# Mutating a minibinder against a DUF5082 domain

The target is a DUF5082 domain-containing protein from Bacillales.

Target sequence: MNKQDIVDRLLALPTEIIAAELDLINLQNNLFEAQHTLQQLKDGLYIGVWEDQGKKIDGKNAEIREAQMRQYTTIEQNSVNKAAELVNRQRYGVTCLQNELIALRAVVDLLKGAA

Starting binder: MRRRRRGDRDRVEDLIIALLLPFLRIFRELFGDPDYLRKLYREFKKRLRRFLRKHGFGHDDIDDRLDRVFDDFMKRR

Predicted structure:
Amino acid sequence: MNKQDIVDRLLALPTEIIAAELDLINLQNNLFEAQHTLQQLKDGLYIGVWEDQGKKIDGKNAEIREAQMRQYTTIEQNSVNKAAELVNRQRYGVTCLQNELIALRAVVDLLKGAA
Amino acid sequence: MRRRRRGDRDRVEDLIIALLLPFLRIFRELFGDPDYLRKLYREFKKRLRRFLRKHGFGHDDIDDRLDRVFDDFMKRR
């Protein structure tokens, strides 16, 4: 790796990091929105808003009521799970870019020390 | 598409400012030439302006902040 290769990558890396951080912020907000939607649905189920559509939490014990809750919220829970997976994937990507910057700094240090 | 308005812009600006100094330190260590460092800084701003346009952000305010950070960096050794 020569000095020009290092310069080229260092000039490209800042905007890649910023783009990845911005995407992470967007994905985190999407996760928050999915969690909020799920919680609103749960609250509505508990107070009976959806009973006229056949979604009633009326199990005889806590285990059955929890199963009913899971059944009626499957779609929204899946949305939360998918949003969380996207956040985790993006966080890994940001870490990889930051590690590349650390590695490039180490290469620069070696080039200076070899002089 | 901007989902979050002013708060997102402030975060992007803070990220940009936080990234500038580490890159300037590396460039100075690699070359040491102030005139070349100014050239690299101008290229950094050019790429940044292109990035901000692509994502629908304004860039006039950020240039002033970046120039202030760069000028302070150049005064210090």

All structures and effects on binding described here come from computational prediction, not laboratory measurement.

## 1. I16L + F27D + E43M

In the binder's first helix, Ile16 touches target Ile18, and Phe27 touches target Leu10 and Leu11. Glu43, in the second helix, also meets Leu11. For binding, this combination is predicted to be highly detrimental, so the starting binder remains the parent sequence. The mutant cannot be placed reliably on the target. Putting a charged aspartate against leucines is a plausible cause, though no mutation is isolated.

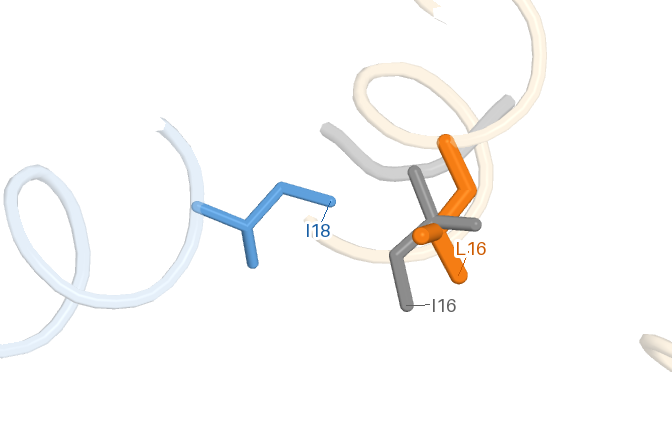
I16L beside target Ile18, with the old side chain in gray, the new one in orange and target residues in blue. Only one of the repeated predictions is pictured each time, with dashes for its possible hydrogen bonds; only those that persist from model to model count as bonds in the text.

## 2. F23Y

Binder Phe23, in the first helix, lies against target Leu10, Leu13, Pro14 and Leu101. If it becomes tyrosine, the complex is expected to form less readily, and the parent sequence stays. No dependable binding arrangement emerges. Tyrosine adds only a hydroxyl, which probably finds neither room nor a hydrogen-bond partner in this nonpolar patch.

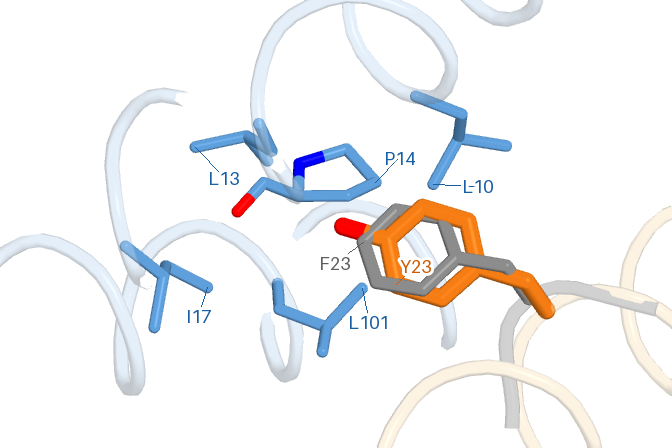
F23Y among target Leu10, Leu13, Pro14, Ile17 and Leu101.

## 3. R4S + I16V + L30D

Along the binder's first helix, Arg4 has no lasting contact, Ile16 meets target Ile18, and Leu30 rests on target Lys3, Ile6 and Val108. In the prediction, the mutant underperforms the parent sequence and is dropped. Its position is uncertain. Aspartate would lose leucine's hydrophobic contacts, although the shorter Val16 may also contribute.

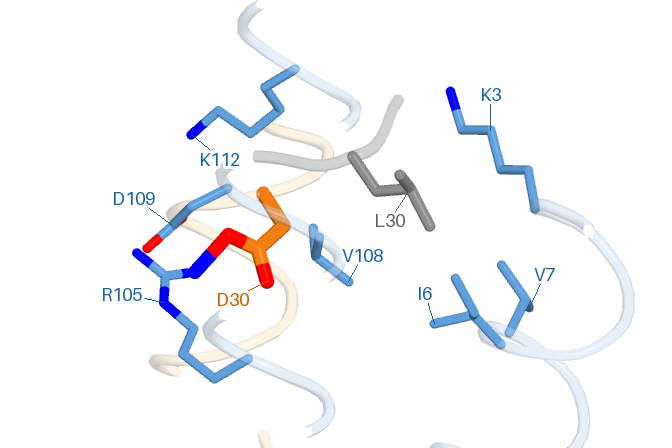
L30D near target Lys3, Ile6, Val7 and Val108.

## 4. E29D + F31W + R47H

Binder Glu29 lies near the like-charged target Asp109 and forms a backbone hydrogen bond with target Lys112. Binder Phe31, in the following loop, covers target Lys3 and Val7, while binder Arg47 touches target Leu11. Upon mutation, the modelled complex forms less readily, and the parent sequence stands. With no trustworthy structure, contacts cannot explain the loss.

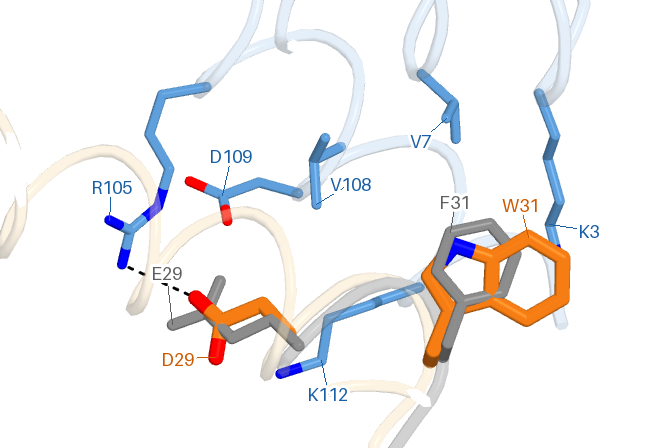
E29D and F31W with target Lys3, Val7, Asp109 and Lys112.

## 5. I26W + L30M + E43L

Binder Ile26, in the first helix, sits between target Leu10, Arg105 and Val108. Binder Leu30 touches target Lys3, Ile6 and Val108, and binder Glu43 touches target Leu11. The predicted result is a major setback, and the mutant is discarded. Its binding mode is unresolved. All the new residues are hydrophobic, so shape is a likely problem, particularly the bulk of tryptophan.

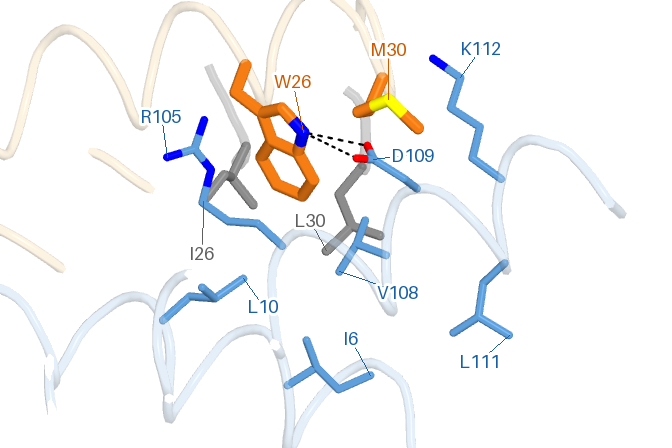
I26W and L30M near target Ile6, Leu10, Arg105 and Val108.

## 6. L15H + I26D + F31Q

Binder Leu15 leans on target Glu21, binder Ile26 on target Leu10, Arg105 and Val108, and binder Phe31 on target Lys3 and Val7. The model estimates that these mutations greatly diminish binding, so none is kept. It finds no convincing placement. Each exchanges a hydrophobic side chain for a polar one, probably removing too much of the surface that drives association.

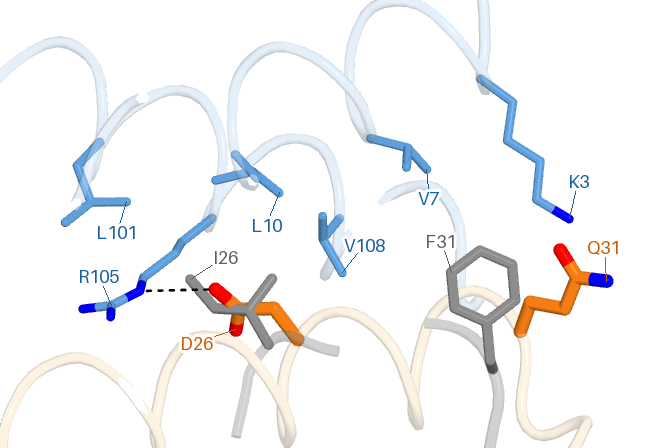
I26D and F31Q with target Lys3, Val7, Leu10, Arg105 and Val108.

## 7. L15M

Here only binder Leu15, the first-helix neighbor of target Glu21, changes. For binding, L15M is predicted to be about neutral, and the parent sequence is retained. Methionine keeps the contact with Glu21. Being flexible and similar in size to leucine, it presumably covers the same part of the glutamate's carbon chain.

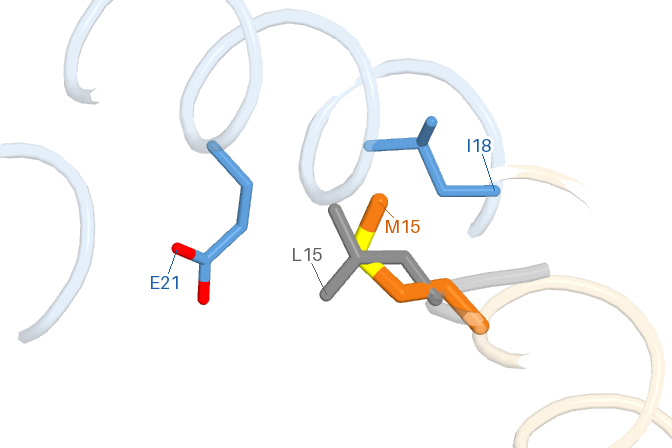
L15M beside target Ile18 and Glu21.

## 8. R11T + L30Q + E43L

Binder Arg11 touches target Ile25, binder Leu30 touches target Lys3, Ile6 and Val108, and binder Glu43 touches target Leu11. With these mutations, the complex is expected to form far less readily, and the mutant is set aside. Its geometry is undetermined. A polar residue at position 30 is again a suspect, but E43L also appears in the poorly performing mutant 5.

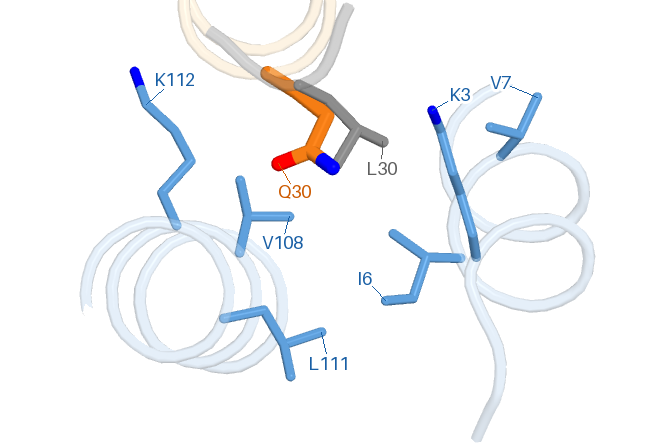
L30Q near target Lys3, Ile6, Val7 and Val108.

## 9. I26W

Binder Ile26, which contacts target Leu10, Arg105 and Val108, is now the only residue replaced. The mutant is predicted to fall far short of the parent sequence, which stays. No reliable complex results. The indole ring is probably too large for this site, and this mutation alone could account for the loss in mutant 5.

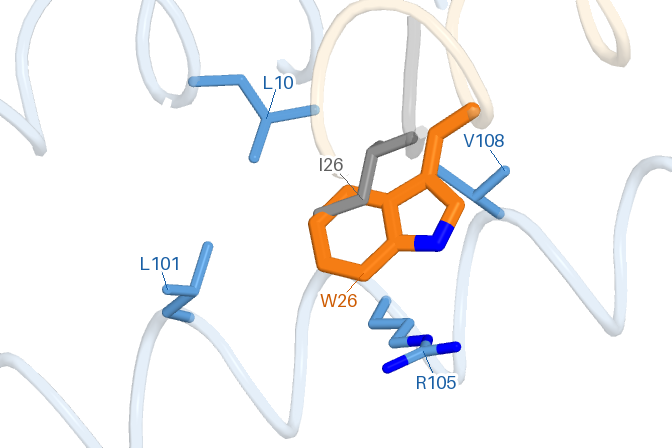
I26W among target Leu10, Leu101, Arg105 and Val108.

## 10. R4I + F23L + E29Y

Binder Arg4 has no steady partner, and binder Phe23 meets target Leu10, Leu13, Pro14 and Leu101. Binder Glu29 sits near target Asp109, with a backbone hydrogen bond to target Lys112. Upon mutation, the modelled complex forms about as readily, so the parent sequence remains.

Ile4 reaches target Leu22, while Leu23 retains only target Leu10. Tyr29 keeps the hydrogen bond and lies against target Val108, Asp109 and Lys112. New contacts and relief of charge repulsion may offset those lost at position 23.

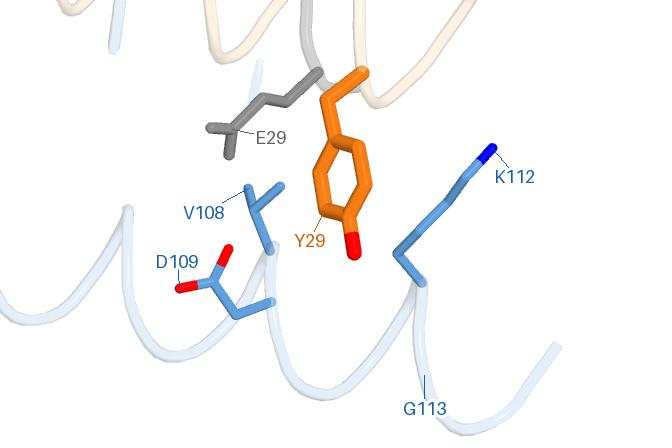
E29Y beside target Val108, Asp109 and Lys112.

## 11. F51P

Phe51, in the binder's second helix, covers target Thr15, Ile18 and Ala19. The prediction for F51P is an improvement, and this mutant becomes the parent sequence.

Pro51 touches only target Ala19, but other contacts shift. Binder Phe44 gains target Thr15 and Ile18, while binder Glu29 forms a salt bridge with target Lys112 and leaves Asp109. Binder Arg11 loses target Ile25, and binder Ile26 loses target Leu10. Proline usually disturbs helices; here, the smaller residue or a local bend may let the binder settle more favorably.

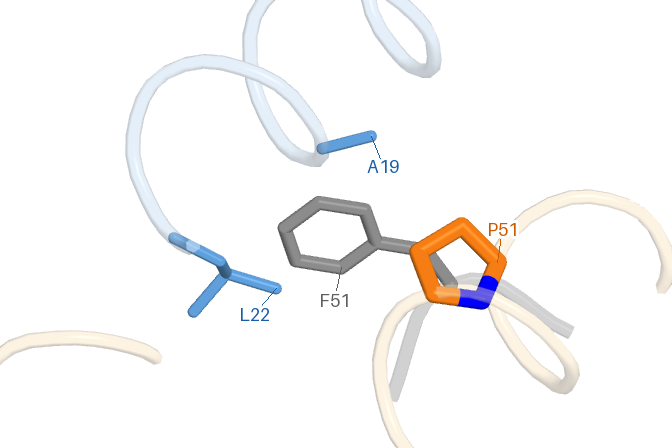
F51P near target Ala19 and Leu22, with the old binder laid onto the new pose.

## 12. L15F + L19M + E43W

Binder Leu15 now touches target Ile18 and Glu21, binder Leu19 touches target Ile17 and Ile18, and binder Glu43 touches target Leu11. The model estimates that the combination diminishes binding, and it is not kept.

Phe15 adds target Ile17, Trp43 adds target Ala12, and Met19 keeps its partners. Binder Arg47 trades target Leu11 and Ala12 for a hydrogen bond to target Thr15. Tryptophan may displace this neighbor, but the contacts do not clearly explain the loss.

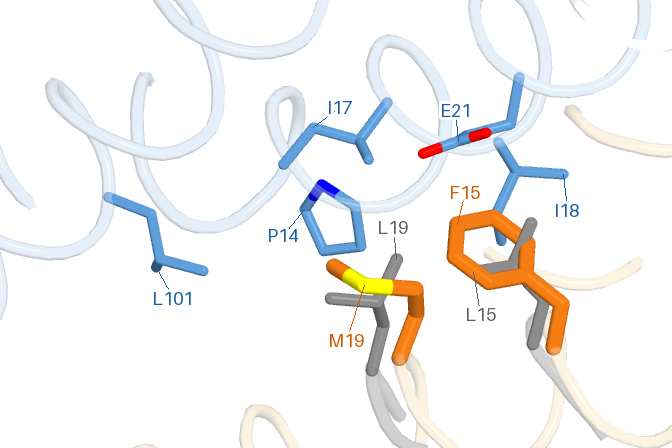
L19M and L15F near target Ile17, Ile18 and Glu21.

## 13. D8L + L15M + F23V

In the binder's first helix, Asp8 has no persistent contact, Leu15 meets target Ile18 and Glu21, and Phe23 meets target Leu10, Pro14 and Leu101. For binding, the combination is predicted to be beneficial, and all three mutations enter the parent sequence.

Leu8 reaches target Ile25, Met15 preserves its contacts, and Val23 gives up only target Leu101. Binder Ile26 regains target Leu10, while binder Glu29 pairs with target Arg105 but again nears Asp109. Since L15M was neutral earlier, the added hydrophobic contact at position 8 or a closer fit at 23 seems the likelier source.

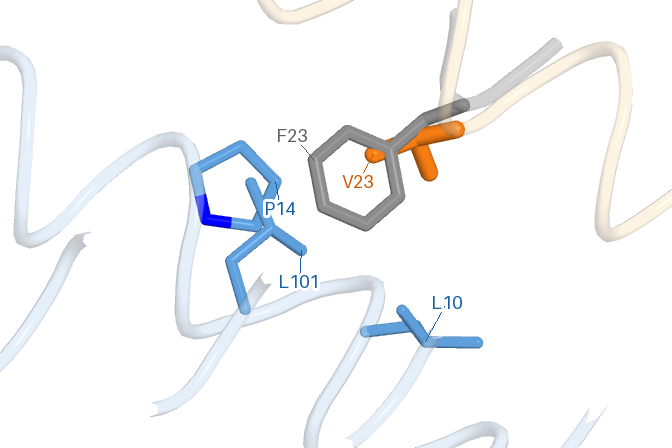
F23V with target Leu10, Pro14 and Leu101.

## 14. G7R + P22I + E29K

Binder Gly7 has no steady contact, and binder Pro22 only grazes target Arg105. Binder Glu29 forms salt bridges with target Arg105 and Lys112 but lies close to target Asp109. With these mutations, the complex is expected to form more readily, and the mutant becomes the parent sequence.

Ile22 meets target Leu101. Lys29 forms a salt bridge with target Asp109 and rests against Val108 and Lys112. Arg7 stays off the interface, and binder Leu48 loses target Thr15. Pairing with Asp109 may help, as may replacing glycine and proline with residues better suited to a helix. Their shares cannot be separated.

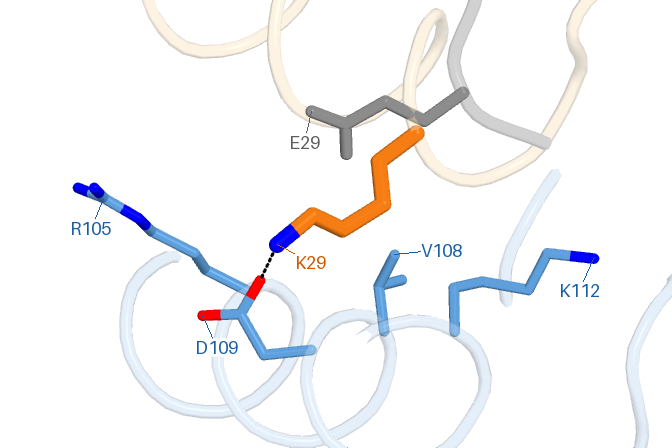
E29K among target Arg105, Val108, Asp109 and Lys112.

## 15. L8A + M15I + I26M

Binder Leu8 contacts target Ile25, binder Met15 contacts target Ile18 and Glu21, and binder Ile26 contacts target Leu10, Arg105 and Val108. The mutant is predicted to underperform the parent sequence and is dropped.

Ala8 loses its contact and Ile15 loses Ile18, while Met26 keeps the same partners. Binder Phe44 and Arg47 lose target Thr15 and Ala12, respectively. Reduced hydrophobic coverage is a reasonable explanation.

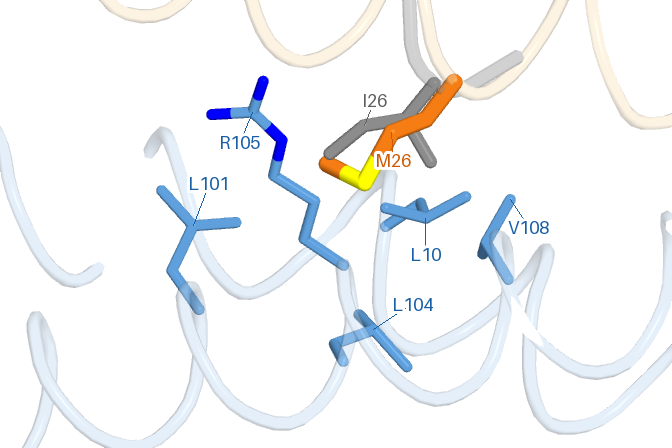
I26M among target Leu10, Leu101, Arg105 and Val108.

## 16. I16Y + L52K + H55W

Binder Ile16 touches target Ile18. In the binder's second helix, Leu52 brushes target Leu22, and His55 lies against target Leu22 and Asp23, hydrogen-bonding to the former's backbone and to the latter. Upon mutation, the modelled complex forms about as readily, and the parent sequence is unchanged.

Tyr16 keeps target Ile18, and Lys52 has no stable contact. Trp55 covers target Ile18, Ala19 and Leu22 without the hydrogen bonds, and several contacts shift elsewhere. Added nonpolar surface may balance the lost polar interactions.

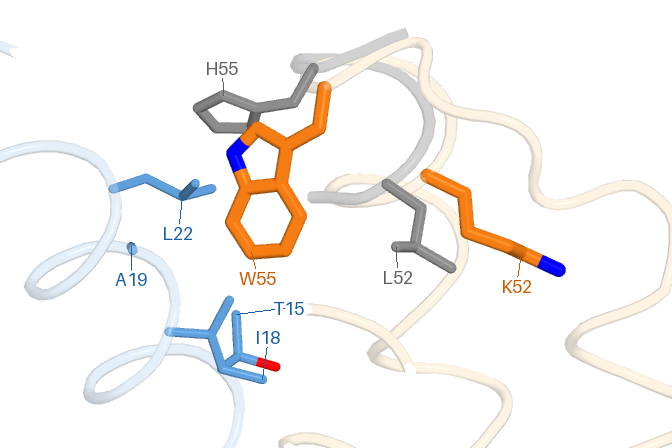
H55W and L52K near target Ile18, Ala19 and Leu22, with the old binder laid onto the new pose.

## 17. V23Y

In the parent sequence, binder Val23 rests on target Pro14. The prediction for V23Y is a severe setback, and valine stays.

Tyr23 touches target Leu10 as well as Pro14, and binder Ile22 gains target Arg105. However, binder Phe44 and Arg47 lose target Thr15 and Ala12. As in mutant 2, the hydroxyl-bearing ring seems ill-suited to this nonpolar patch, and here it may push the second helix out of place.

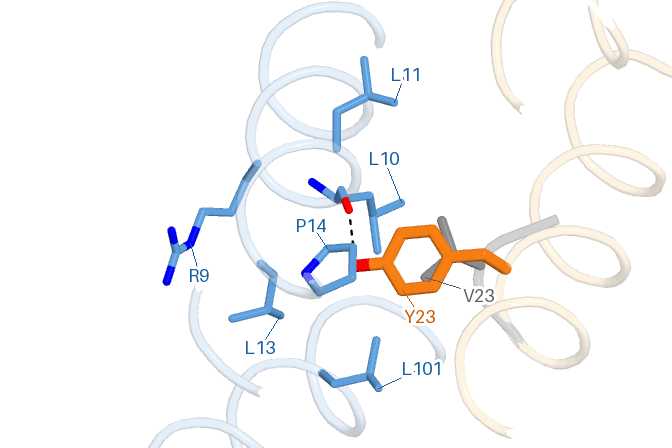
V23Y near target Leu10, Leu13, Pro14 and Leu101.

## What the target wants from a binder

The best design is mutant 14, which carries G7R + D8L + L15M + P22I + F23V + E29K + F51P. It is predicted to bind far better than the starting binder, with a confidently modelled interface.

Final binder: MRRRRRRLRDRVEDMIIALLLIVLRIFRKLFGDPDYLRKLYREFKKRLRRPLRKHGFGHDDIDDRLDRVFDDFMKRR

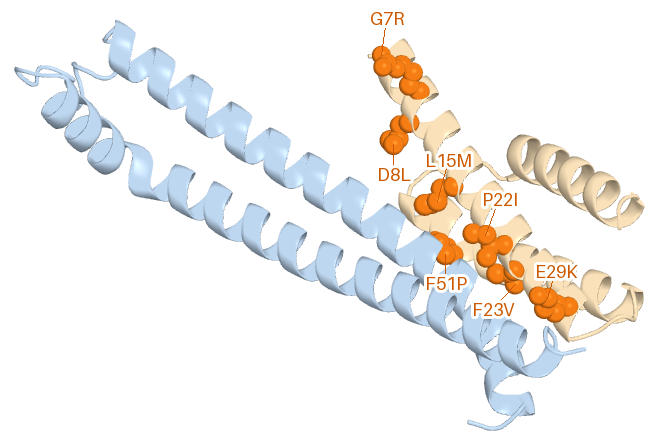
The final complex, with the target pale blue, the binder pale orange and side chains that differ from the start as orange spheres.

The predictions favor a continuous hydrophobic face on the binder's first helix. Leu8, Val12, Met15, Ile16 and Leu19 cover target Ile25, Leu22, Glu21, Ile18 and Ile17. Binder Ile22, Val23, Ile26 and Phe27 extend it over target Leu101, Pro14, Val108 and Leu10, and binder Leu30 and Phe31 finish at target Lys3 and Val7. Positions 23 and 26 appear best served by compact aliphatic residues.

On the binder's second helix, Leu40, Glu43, Phe44, Arg47 and Leu48 cover the target from Leu11 to Ile18, and position 51 does better with proline than phenylalanine. Polar pairs complete the modelled interface: binder Lys29 with target Asp109, and binder Lys54 and His55 with target Asp23.

The clearest things to avoid are tyrosine at binder position 23 and tryptophan at 26, each predicted to weaken binding on its own. Polar replacements at 26, 27, 30 and 31 also look unfavorable, though they appear only in combinations. Throughout, the predictions favor side chains that fit their site over ones that merely touch more of the target.